Sizing up mutations in a minibinder for arylamine N-acetyltransferase

The target is a eukaryotic arylamine N-acetyltransferase: MTTVNLAKYFGRVGLRDLQPPYTADRDTLKRVMEAQSKSIAFENIDVVQKKSISMDLEDVQKKLVEDVRGGYCFEQNTLLKAVLEEMGYSVEPSLCRVRWGKQDDSAGPNTTFTHLVLKVFTKDGIFLADVGFAGTNSIEPVRMDIGGENQELPEGRFRIVPSKHKGFFVLELLVKGEWRPLYEWRDEKAPLVDQECCNWFSCTNPKGRFTSQFFVCKIIGEERHHILNDQYVIRKGFGANSQVTTDTISDKARLETLVSDVFGIKLEDTSGIDRFLS

The starting binder is: DDDDDDDDGSSRSRRARRMMKLLRRLAKKLKERRENGDDDGDDEKLVEEIEFLFMYLMKYEDEFE

Predicted complex (target, then binder):
Amino acid sequence: MTTVNLAKYFGRVGLRDLQPPYTADRDTLKRVMEAQSKSIAFENIDVVQKKSISMDLEDVQKKLVEDVRGGYCFEQNTLLKAVLEEMGYSVEPSLCRVRWGKQDDSAGPNTTFTHLVLKVFTKDGIFLADVGFAGTNSIEPVRMDIGGENQELPEGRFRIVPSKHKGFFVLELLVKGEWRPLYEWRDEKAPLVDQECCNWFSCTNPKGRFTSQFFVCKIIGEERHHILNDQYVIRKGFGANSQVTTDTISDKARLETLVSDVFGIKLEDTSGIDRFLS
Amino acid sequence: DDDDDDDDGSSRSRRARRMMKLLRRLAKKLKERRENGDDDGDDEKLVEEIEFLFMYLMKYEDEFE
């Protein structure tokens, strides 16, 4: 059985002070999630370069840990699951329909499963863990076992409630007095074969966002750094106190410098990464 | 750059291109306002729209809305 190398992982994410025996509690889960989000960039560069995305753990840890690359949701949360299991957590993967920007889907779901999240059983309760949803979501554990109560997290006010789609739960963020859905899932363990199918769809669909956009995301200090095509956006804070700066990337050398020096992505082959620059 | 409304036969592609153009325009507007020392309340709404467009464009093959 392939297992993750915790020593290499902790070195990669800056957690070498974390020593066995590990406590499978909420605070340790929070530390690991934050460390991964701040150290391993979200990126779709292999997809942009028409390369396959593997969910095999040996390939994932080689890419994200040893080769100093990032990855997208299926890679990020596959790595996190393996790390948490090696530390003694019980973890169940779930496939999600992403719902951001959709308030009314009364005729039924209008997106498919393109995101992977983790249900983590800890000494302190049951938590949703996700280090693979670049954007305004929480990078801290979100409690799943409190009946839909509001949760005040650094990134904003969240809740997990039954979705209007039968059998689903939805993660919602409060934005200007309205609950906006981020994604929804069935509360069931997703078989690996289904995860692999959804990963294949996400990285090969020629009309999909992952195949038709360049994007990277990383948390640096208290800032969220994002590149989408030729737009480099930095956000600090949330809600009314959010500060945003923007820059337009106009040449490949600038993009290469950002990828390497800001996002910490060790990319040996830069062919084609500039095809979304204007 | 408003004349890049290319139709490849997909409403998602046309919508994504329009939203990317809008994102570029709003980002340019925000940068110009800050360089000019503009400090009225419109920056908050502009920031919100930029964040929404950025998130939408990063995440979705959404053919509706």

All structures and binding effects here are computed predictions; none has been measured.

Problem: Our first template, the design each trial must beat, is the starting binder. In its second helix, Glu48 forms a salt bridge with target Lys176, Leu57 touches target Gln213 and Leu228, and Lys59 lies against target Phe133. Can you tell whether phenylalanine in place of Glu48, histidine in place of Leu57 and phenylalanine in place of Lys59 damage the interface?

Solution: Yes, predicted binding suffers, and the template stays. The variant has no reliable pose. Giving up the charge pair may hurt, but no mutation can be singled out.

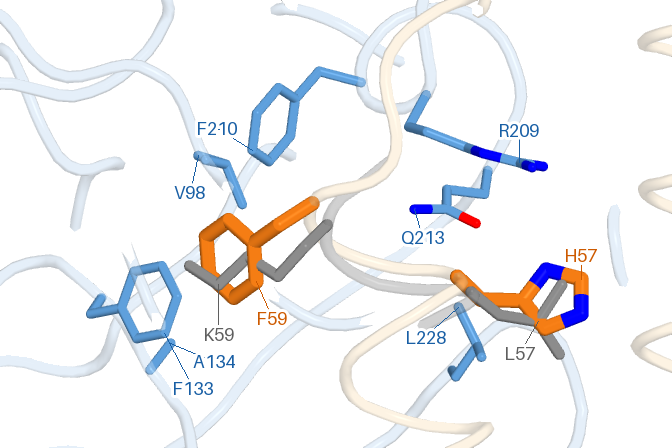
Phe59 and His57 near target Phe133, Gln213 and Leu228, with old side chains gray, new ones orange and target residues blue. The close-ups each come from a single predicted structure, whose polar contacts are dashed; only those that persist from model to model count as bonds in the text.

Problem: True or false: histidine alone in place of Lys59, the neighbor of target Phe133, would favor binding.

Solution: True, with a large predicted gain, and this becomes the template. His59 keeps Phe133, adds target Val98 and hydrogen-bonds to the backbone of target Ala134. Binder Glu61 also reaches target Thr114. A compact ring with polar nitrogens probably suits a site offering both greasy side chains and exposed backbone.

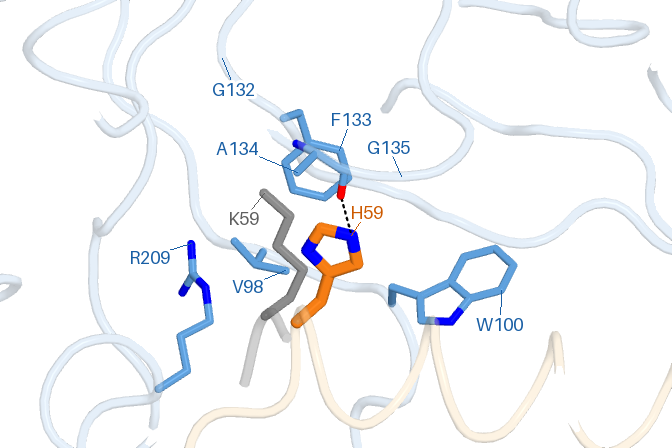
Histidine in place of Lys59, beside target Val98, Phe133 and Ala134.

Problem: Glu51, in the second helix, rests against target Arg235 and Val244 and hydrogen-bonds to target Ser242. Would skipping methionine in its place mean missing a better binder?

Solution: No, predicted binding is about the same, so the template stands. Met51 keeps the packing without the hydrogen bond, while binder Met58 loses target His226. Covering this spot seems to matter more than carrying a charge.

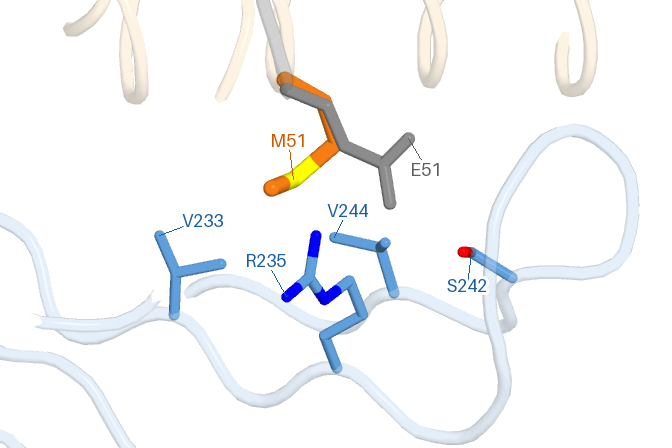
Methionine in place of Glu51, near target Arg235, Ser242 and Val244.

Problem: Along the same helix, Val47 touches target Val244, and Phe54 covers target His226, Ile227, Leu228 and Val233. Do alanine in place of Val47, leucine in place of Phe54 and methionine in place of Glu51 harm the interface?

Solution: No, binding likely benefits, and all three enter the template. Ala47 still reaches Val244, Met51 packs as in the previous trial, Leu54 gives up only Ile227, and binder Met58 gains target Cys217. Smaller hydrophobic side chains may seat the helix better against the target's strands, though the credit cannot be divided.

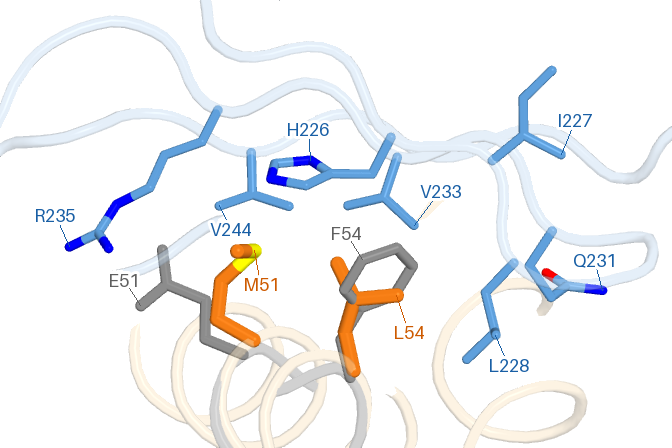
Leu54 and Met51 with target His226, Leu228, Val233, Arg235 and Val244.

Problem: Glu48 pairs with target Lys176, and Met58 nestles among target Ala134, Phe215, Cys217 and Leu228. Glu61, in the binder's tail, contacts target Lys102, Thr111 and Thr114 and pairs with target Arg209. True or false: arginine in place of Glu48, glutamine in place of Met58 and methionine in place of Glu61 would improve on the template.

Solution: False; predicted binding falls sharply, and the mutations are discarded. No dependable pose emerges. Plausibly, losing the salt bridges and putting an amide into a hydrophobic pocket both contribute.

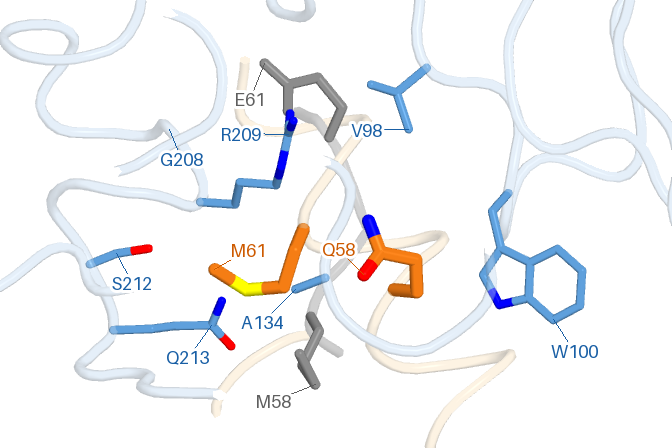
Gln58 and Met61, laid onto the template's pose, near target Ala134, Arg209 and Gln213.

Problem: Besides the Glu48 salt bridge, the template has Leu57 against target Gln213 and Leu228, and tail residue Asp62 against target Lys207. Would we miss a better binder by dropping a variant with arginine in place of Glu48, phenylalanine in place of Leu57 and valine in place of Asp62?

Solution: No, drop it; it is predicted to bind much worse. Phe57 and Val62 keep their predecessors' partners, but Arg48 brings positive charge close to target Lys176. Repulsion is a likely contributor, though binder Tyr56 and Met58 also lose target Gly101 and Leu228, respectively.

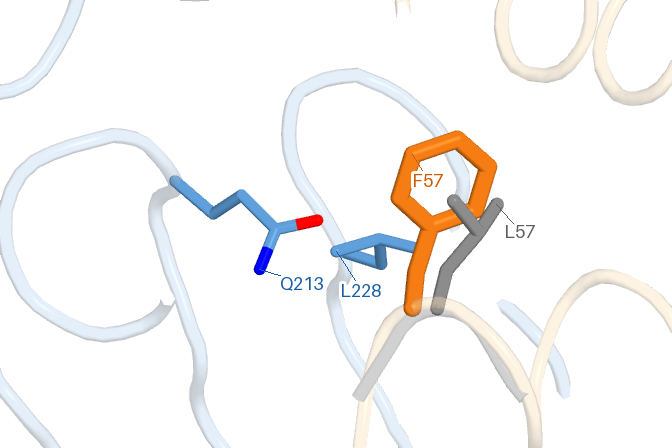
Phenylalanine in place of Leu57, beside target Gln213 and Leu228.

Problem: Phe64, near the tail's tip, shares a backbone hydrogen bond with target Asn110 and leans on target Thr111, Thr112 and Phe201. Does aspartate in its place damage the interface?

Solution: No, binding likely holds, and the template is unchanged. Asp64 makes no lasting contact, while binder Arg12 gains a hydrogen bond to target Ser212. The ring's contacts apparently add little, as can happen at a flexible chain end.

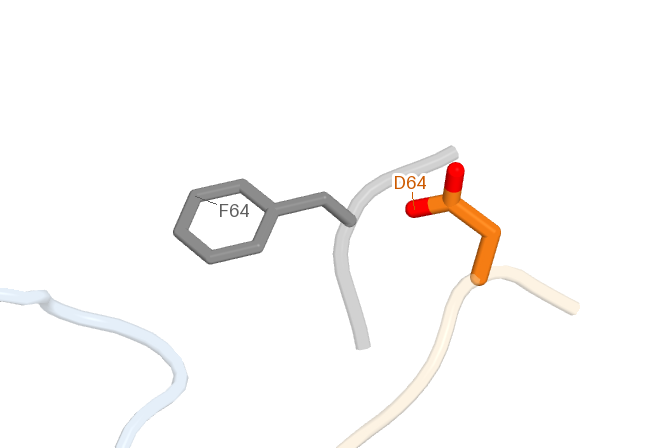
Aspartate in place of Phe64, with the old binder laid onto the new pose and no target residue close enough to draw.

Problem: Met20, in the first helix, touches target Leu228, while Leu54 covers target His226, Leu228 and Val233, and Phe64 lies by target Asn110 and Phe201. True or false: tryptophan in place of Met20, threonine in place of Leu54 and tyrosine in place of Phe64 would favor binding.

Solution: False; the predicted loss is large, and the template stays. Trp20 adds target Asn229 and Gln231, and Tyr64 hydrogen-bonds to target Asn205, but Thr54 only grazes leucine's partners. Binder Arg24 and Leu30 lose packing too. Threonine may be too short and polar for this patch, although it is not tested alone.

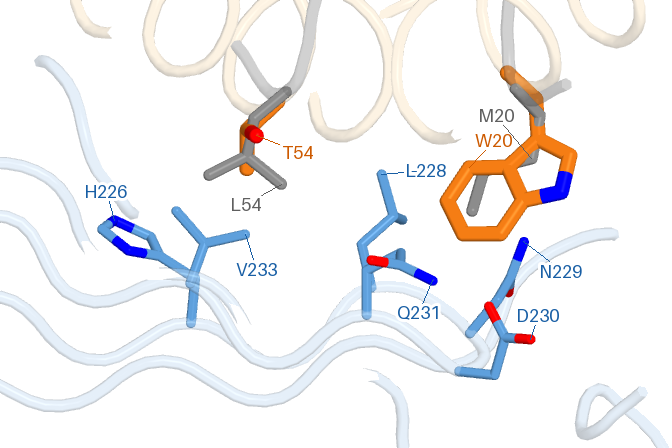
Trp20 and Thr54 with target His226, Leu228, Gln231 and Val233.

Problem: Ala47 sits against target Val244. Would passing over leucine in its place cost us a better binder?

Solution: No; predicted binding drops steeply, so alanine stays. Leu47 still touches Val244, and the contacts alone do not explain the loss. Since valine and alanine both serve here, there may be room only for a short side chain.

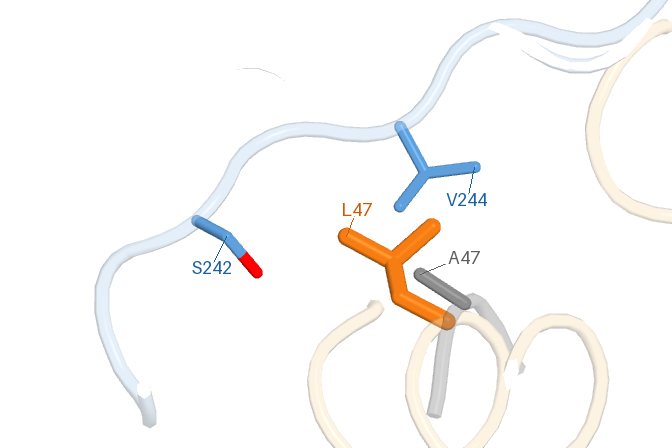
Leucine in place of Ala47, near target Ser242 and Val244.

Problem: Leu30, in the first helix, also meets target Val244. Phe52, in the second, brushes target Arg180, and Glu61 pairs with target Arg209. Do lysine in place of Leu30, glutamate in place of Phe52 and lysine in place of Glu61 hurt the interface?

Solution: Yes, predicted binding suffers badly, and none is kept. Lys30 hydrogen-bonds to Val244's backbone, Glu52 pairs with Arg180, and Lys61 hydrogen-bonds to target Ser212 while binder Asp62 takes over the Arg209 salt bridge. However, binder Arg34, Met55 and Met58 lose contacts with target Val244, Gly135 and Cys217, respectively. The new polar links probably cannot offset a disturbed fit.

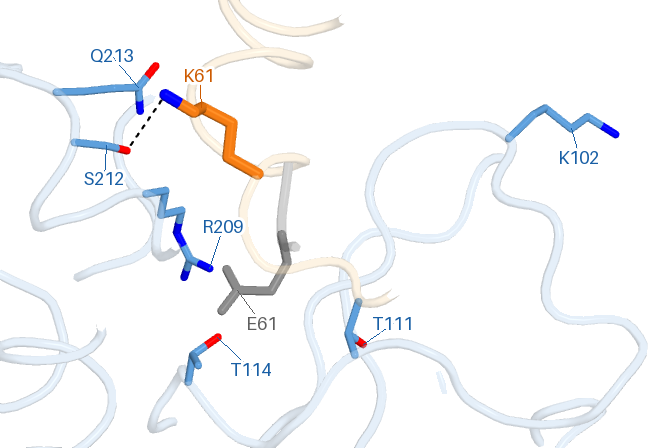
Lysine in place of Glu61, near target Arg209, Ser212 and Gln213.

Problem: Tail residue Tyr60 skims target Gly101 and Arg209, while Leu30 and Glu61 hold target Val244 and Arg209, respectively. True or false: phenylalanine in place of Leu30, arginine in place of Tyr60 and serine in place of Glu61 would favor binding.

Solution: False; predicted binding is essentially unaffected, and the template remains. Phe30 keeps Val244, Arg60 hydrogen-bonds to target Arg209 and Ser212, and Ser61 to the backbone of target Val98. Binder Asp62 changes partners, and Phe64 loses target Asn110 and Thr111. The tail seems to trade one set of contacts for a comparable one.

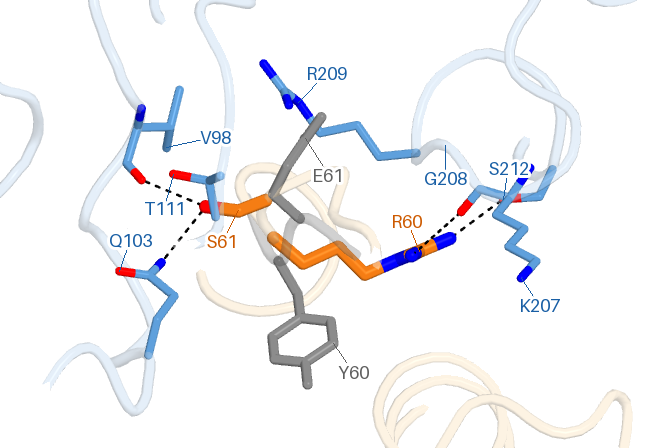
Ser61 and Arg60 with target Val98, Thr111, Arg209 and Ser212.

Problem: In the first helix, Arg24 pairs with target Asp230 and touches target Gln231, and Leu30 meets target Val244. In the tail, Glu63 hydrogen-bonds to target Asn110. Would omitting a variant with lysine in place of Arg24, methionine in place of Leu30 and leucine in place of Glu63 mean missing a better binder?

Solution: No, leave it out; predicted binding declines greatly. Lys24 keeps the salt bridge and adds target Ser278, but the pose shifts. Met30 hardly reaches Val244, Leu63 has no steady partner, and binder Arg34 and Phe64 lose hydrogen bonds. Both the first helix and the tail may be loosening.

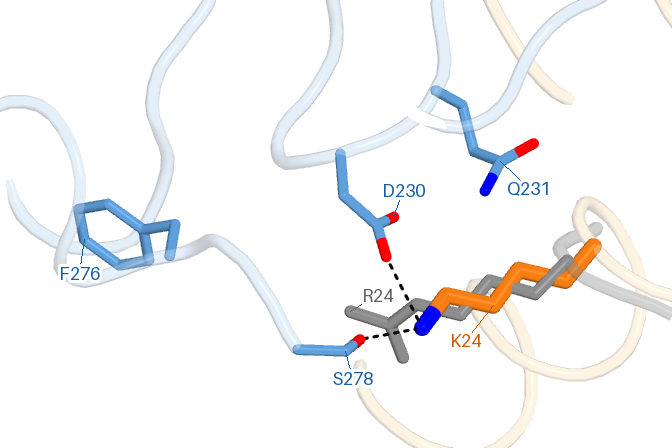
Lysine in place of Arg24, near target Asp230, Gln231 and Ser278.

Problem: Does glutamate in place of Phe64, which touches target Asn110, Thr111, Thr112 and Phe201, weaken the interface?

Solution: No, binding is expected to hold, and the template stays. Like aspartate, glutamate finds no stable partner, again suggesting that this position contributes little.

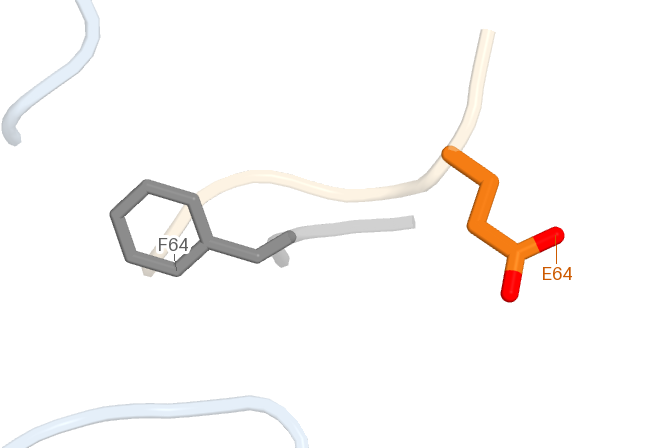
Glutamate in place of Phe64, with the old binder laid onto the new pose and no target residue near enough to show.

Problem: Loop residue Arg12 grazes target Lys207, Arg209 and Ser212. Arg34, in the first helix, hydrogen-bonds to the backbone of target Val244, and Met58 occupies the pocket by target Phe215. True or false: proline in place of Arg12, asparagine in place of Arg34 and arginine in place of Met58 would favor binding.

Solution: False; predicted binding is far poorer, with no trustworthy pose, so the template stands. Burying a charge at position 58 is a plausible cause, echoing the glutamine variant, but neither mutation is tested alone.

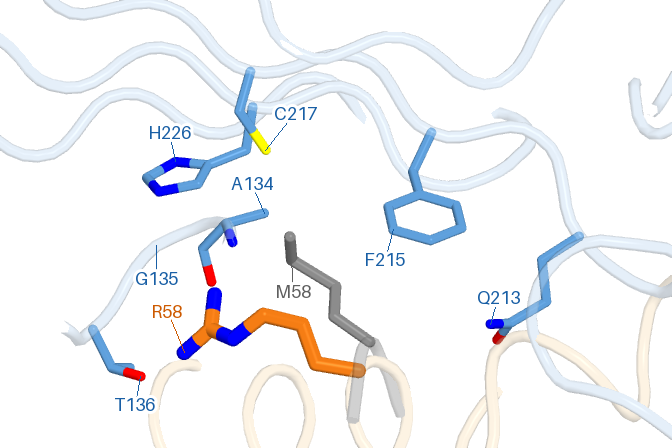
Arginine in place of Met58, laid onto the template's pose, near target Ala134, Phe215 and Cys217.

Problem: Arg24 pairs with target Asp230, Phe52 brushes target Arg180, and Leu57 touches target Gln213 and Leu228. Would dropping glutamine in place of Arg24, tyrosine in place of Phe52 and glycine in place of Leu57, taken together, lose us a better binder?

Solution: No, drop them; predicted binding is much worse and the pose is uncertain. Glutamine cannot form the salt bridge, while glycine removes packing and tends to destabilize helices. Either could contribute.

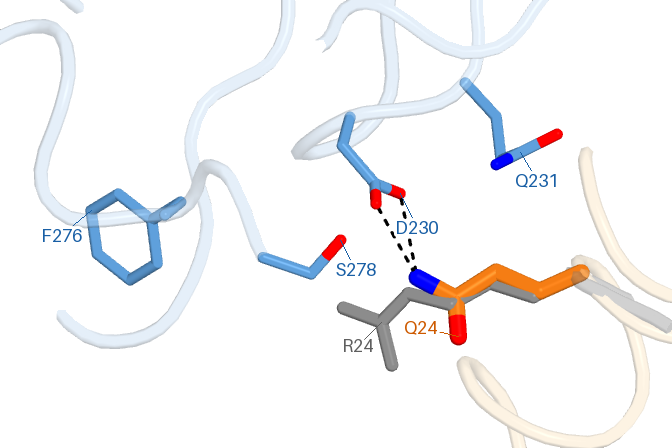
Glutamine in place of Arg24, near target Asp230 and Gln231.

Problem: Met55, in the second helix, lies against target Trp100, Gly135, Thr136 and His226. Arg34 bonds to target Val244's backbone, and Phe64 sits by target Asn110. Do histidine in place of Arg34, glutamate in place of Met55 and aspartate in place of Phe64 damage the interface?

Solution: No, binding likely benefits, and this becomes the template. Glu55 still packs against Trp100 and Thr136, hydrogen-bonds to Thr136's side chain and backbone, and forms a salt bridge with target Arg235. His34 only brushes target Val244 and Thr245, and Asp64 has no steady contact. Giving these polar target groups a carboxylate partner is the likeliest benefit, though Glu55 is never tested alone.

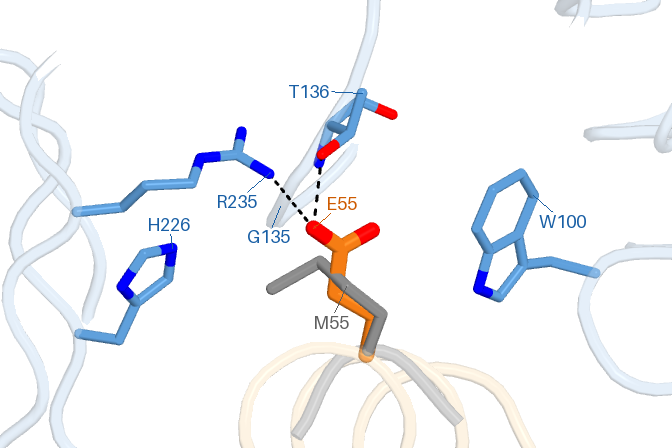
Glutamate in place of Met55, with target Trp100, Thr136 and Arg235.

That variant is the best design overall, predicted to bind far better than the start and with a confidently modelled interface. It carries His34, Ala47, Met51, Leu54, Glu55, His59 and Asp64.

Its sequence is: DDDDDDDDGSSRSRRARRMMKLLRRLAKKLKERHENGDDDGDDEKLAEEIMFLLEYLMHYEDEDE

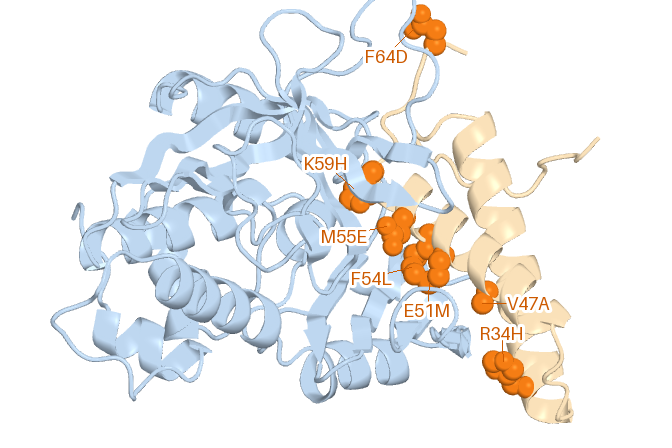
The final complex, with the target pale blue, the binder pale orange and side chains that differ from the start as orange spheres.

The predictions favor a binder whose second helix carries most of the interface. It does best with a small residue at 47 against target Val244, and hydrophobic side chains at 54, 57 and 58 over the target strands bearing Phe215, Cys217, Leu228 and Val233. Position 51 accepts methionine or glutamate. Histidine at 59, beside target Phe133 and Ala134, is the clearest single gain.

Around that core, the favored designs match charges: Glu48 with target Lys176, Glu55 with target Arg235, and, from the first helix, Arg24 and Lys31 with target Asp230 and Asp247. Leucine or phenylalanine at 30 covers target Val244. The tail is more forgiving, and position 64 needs no ring.

The predictions argue against leucine at 47. Less directly, because these mutations come only in combinations, they discourage positive charge at 48, threonine at 54, glycine at 57, and polar or charged side chains at 58.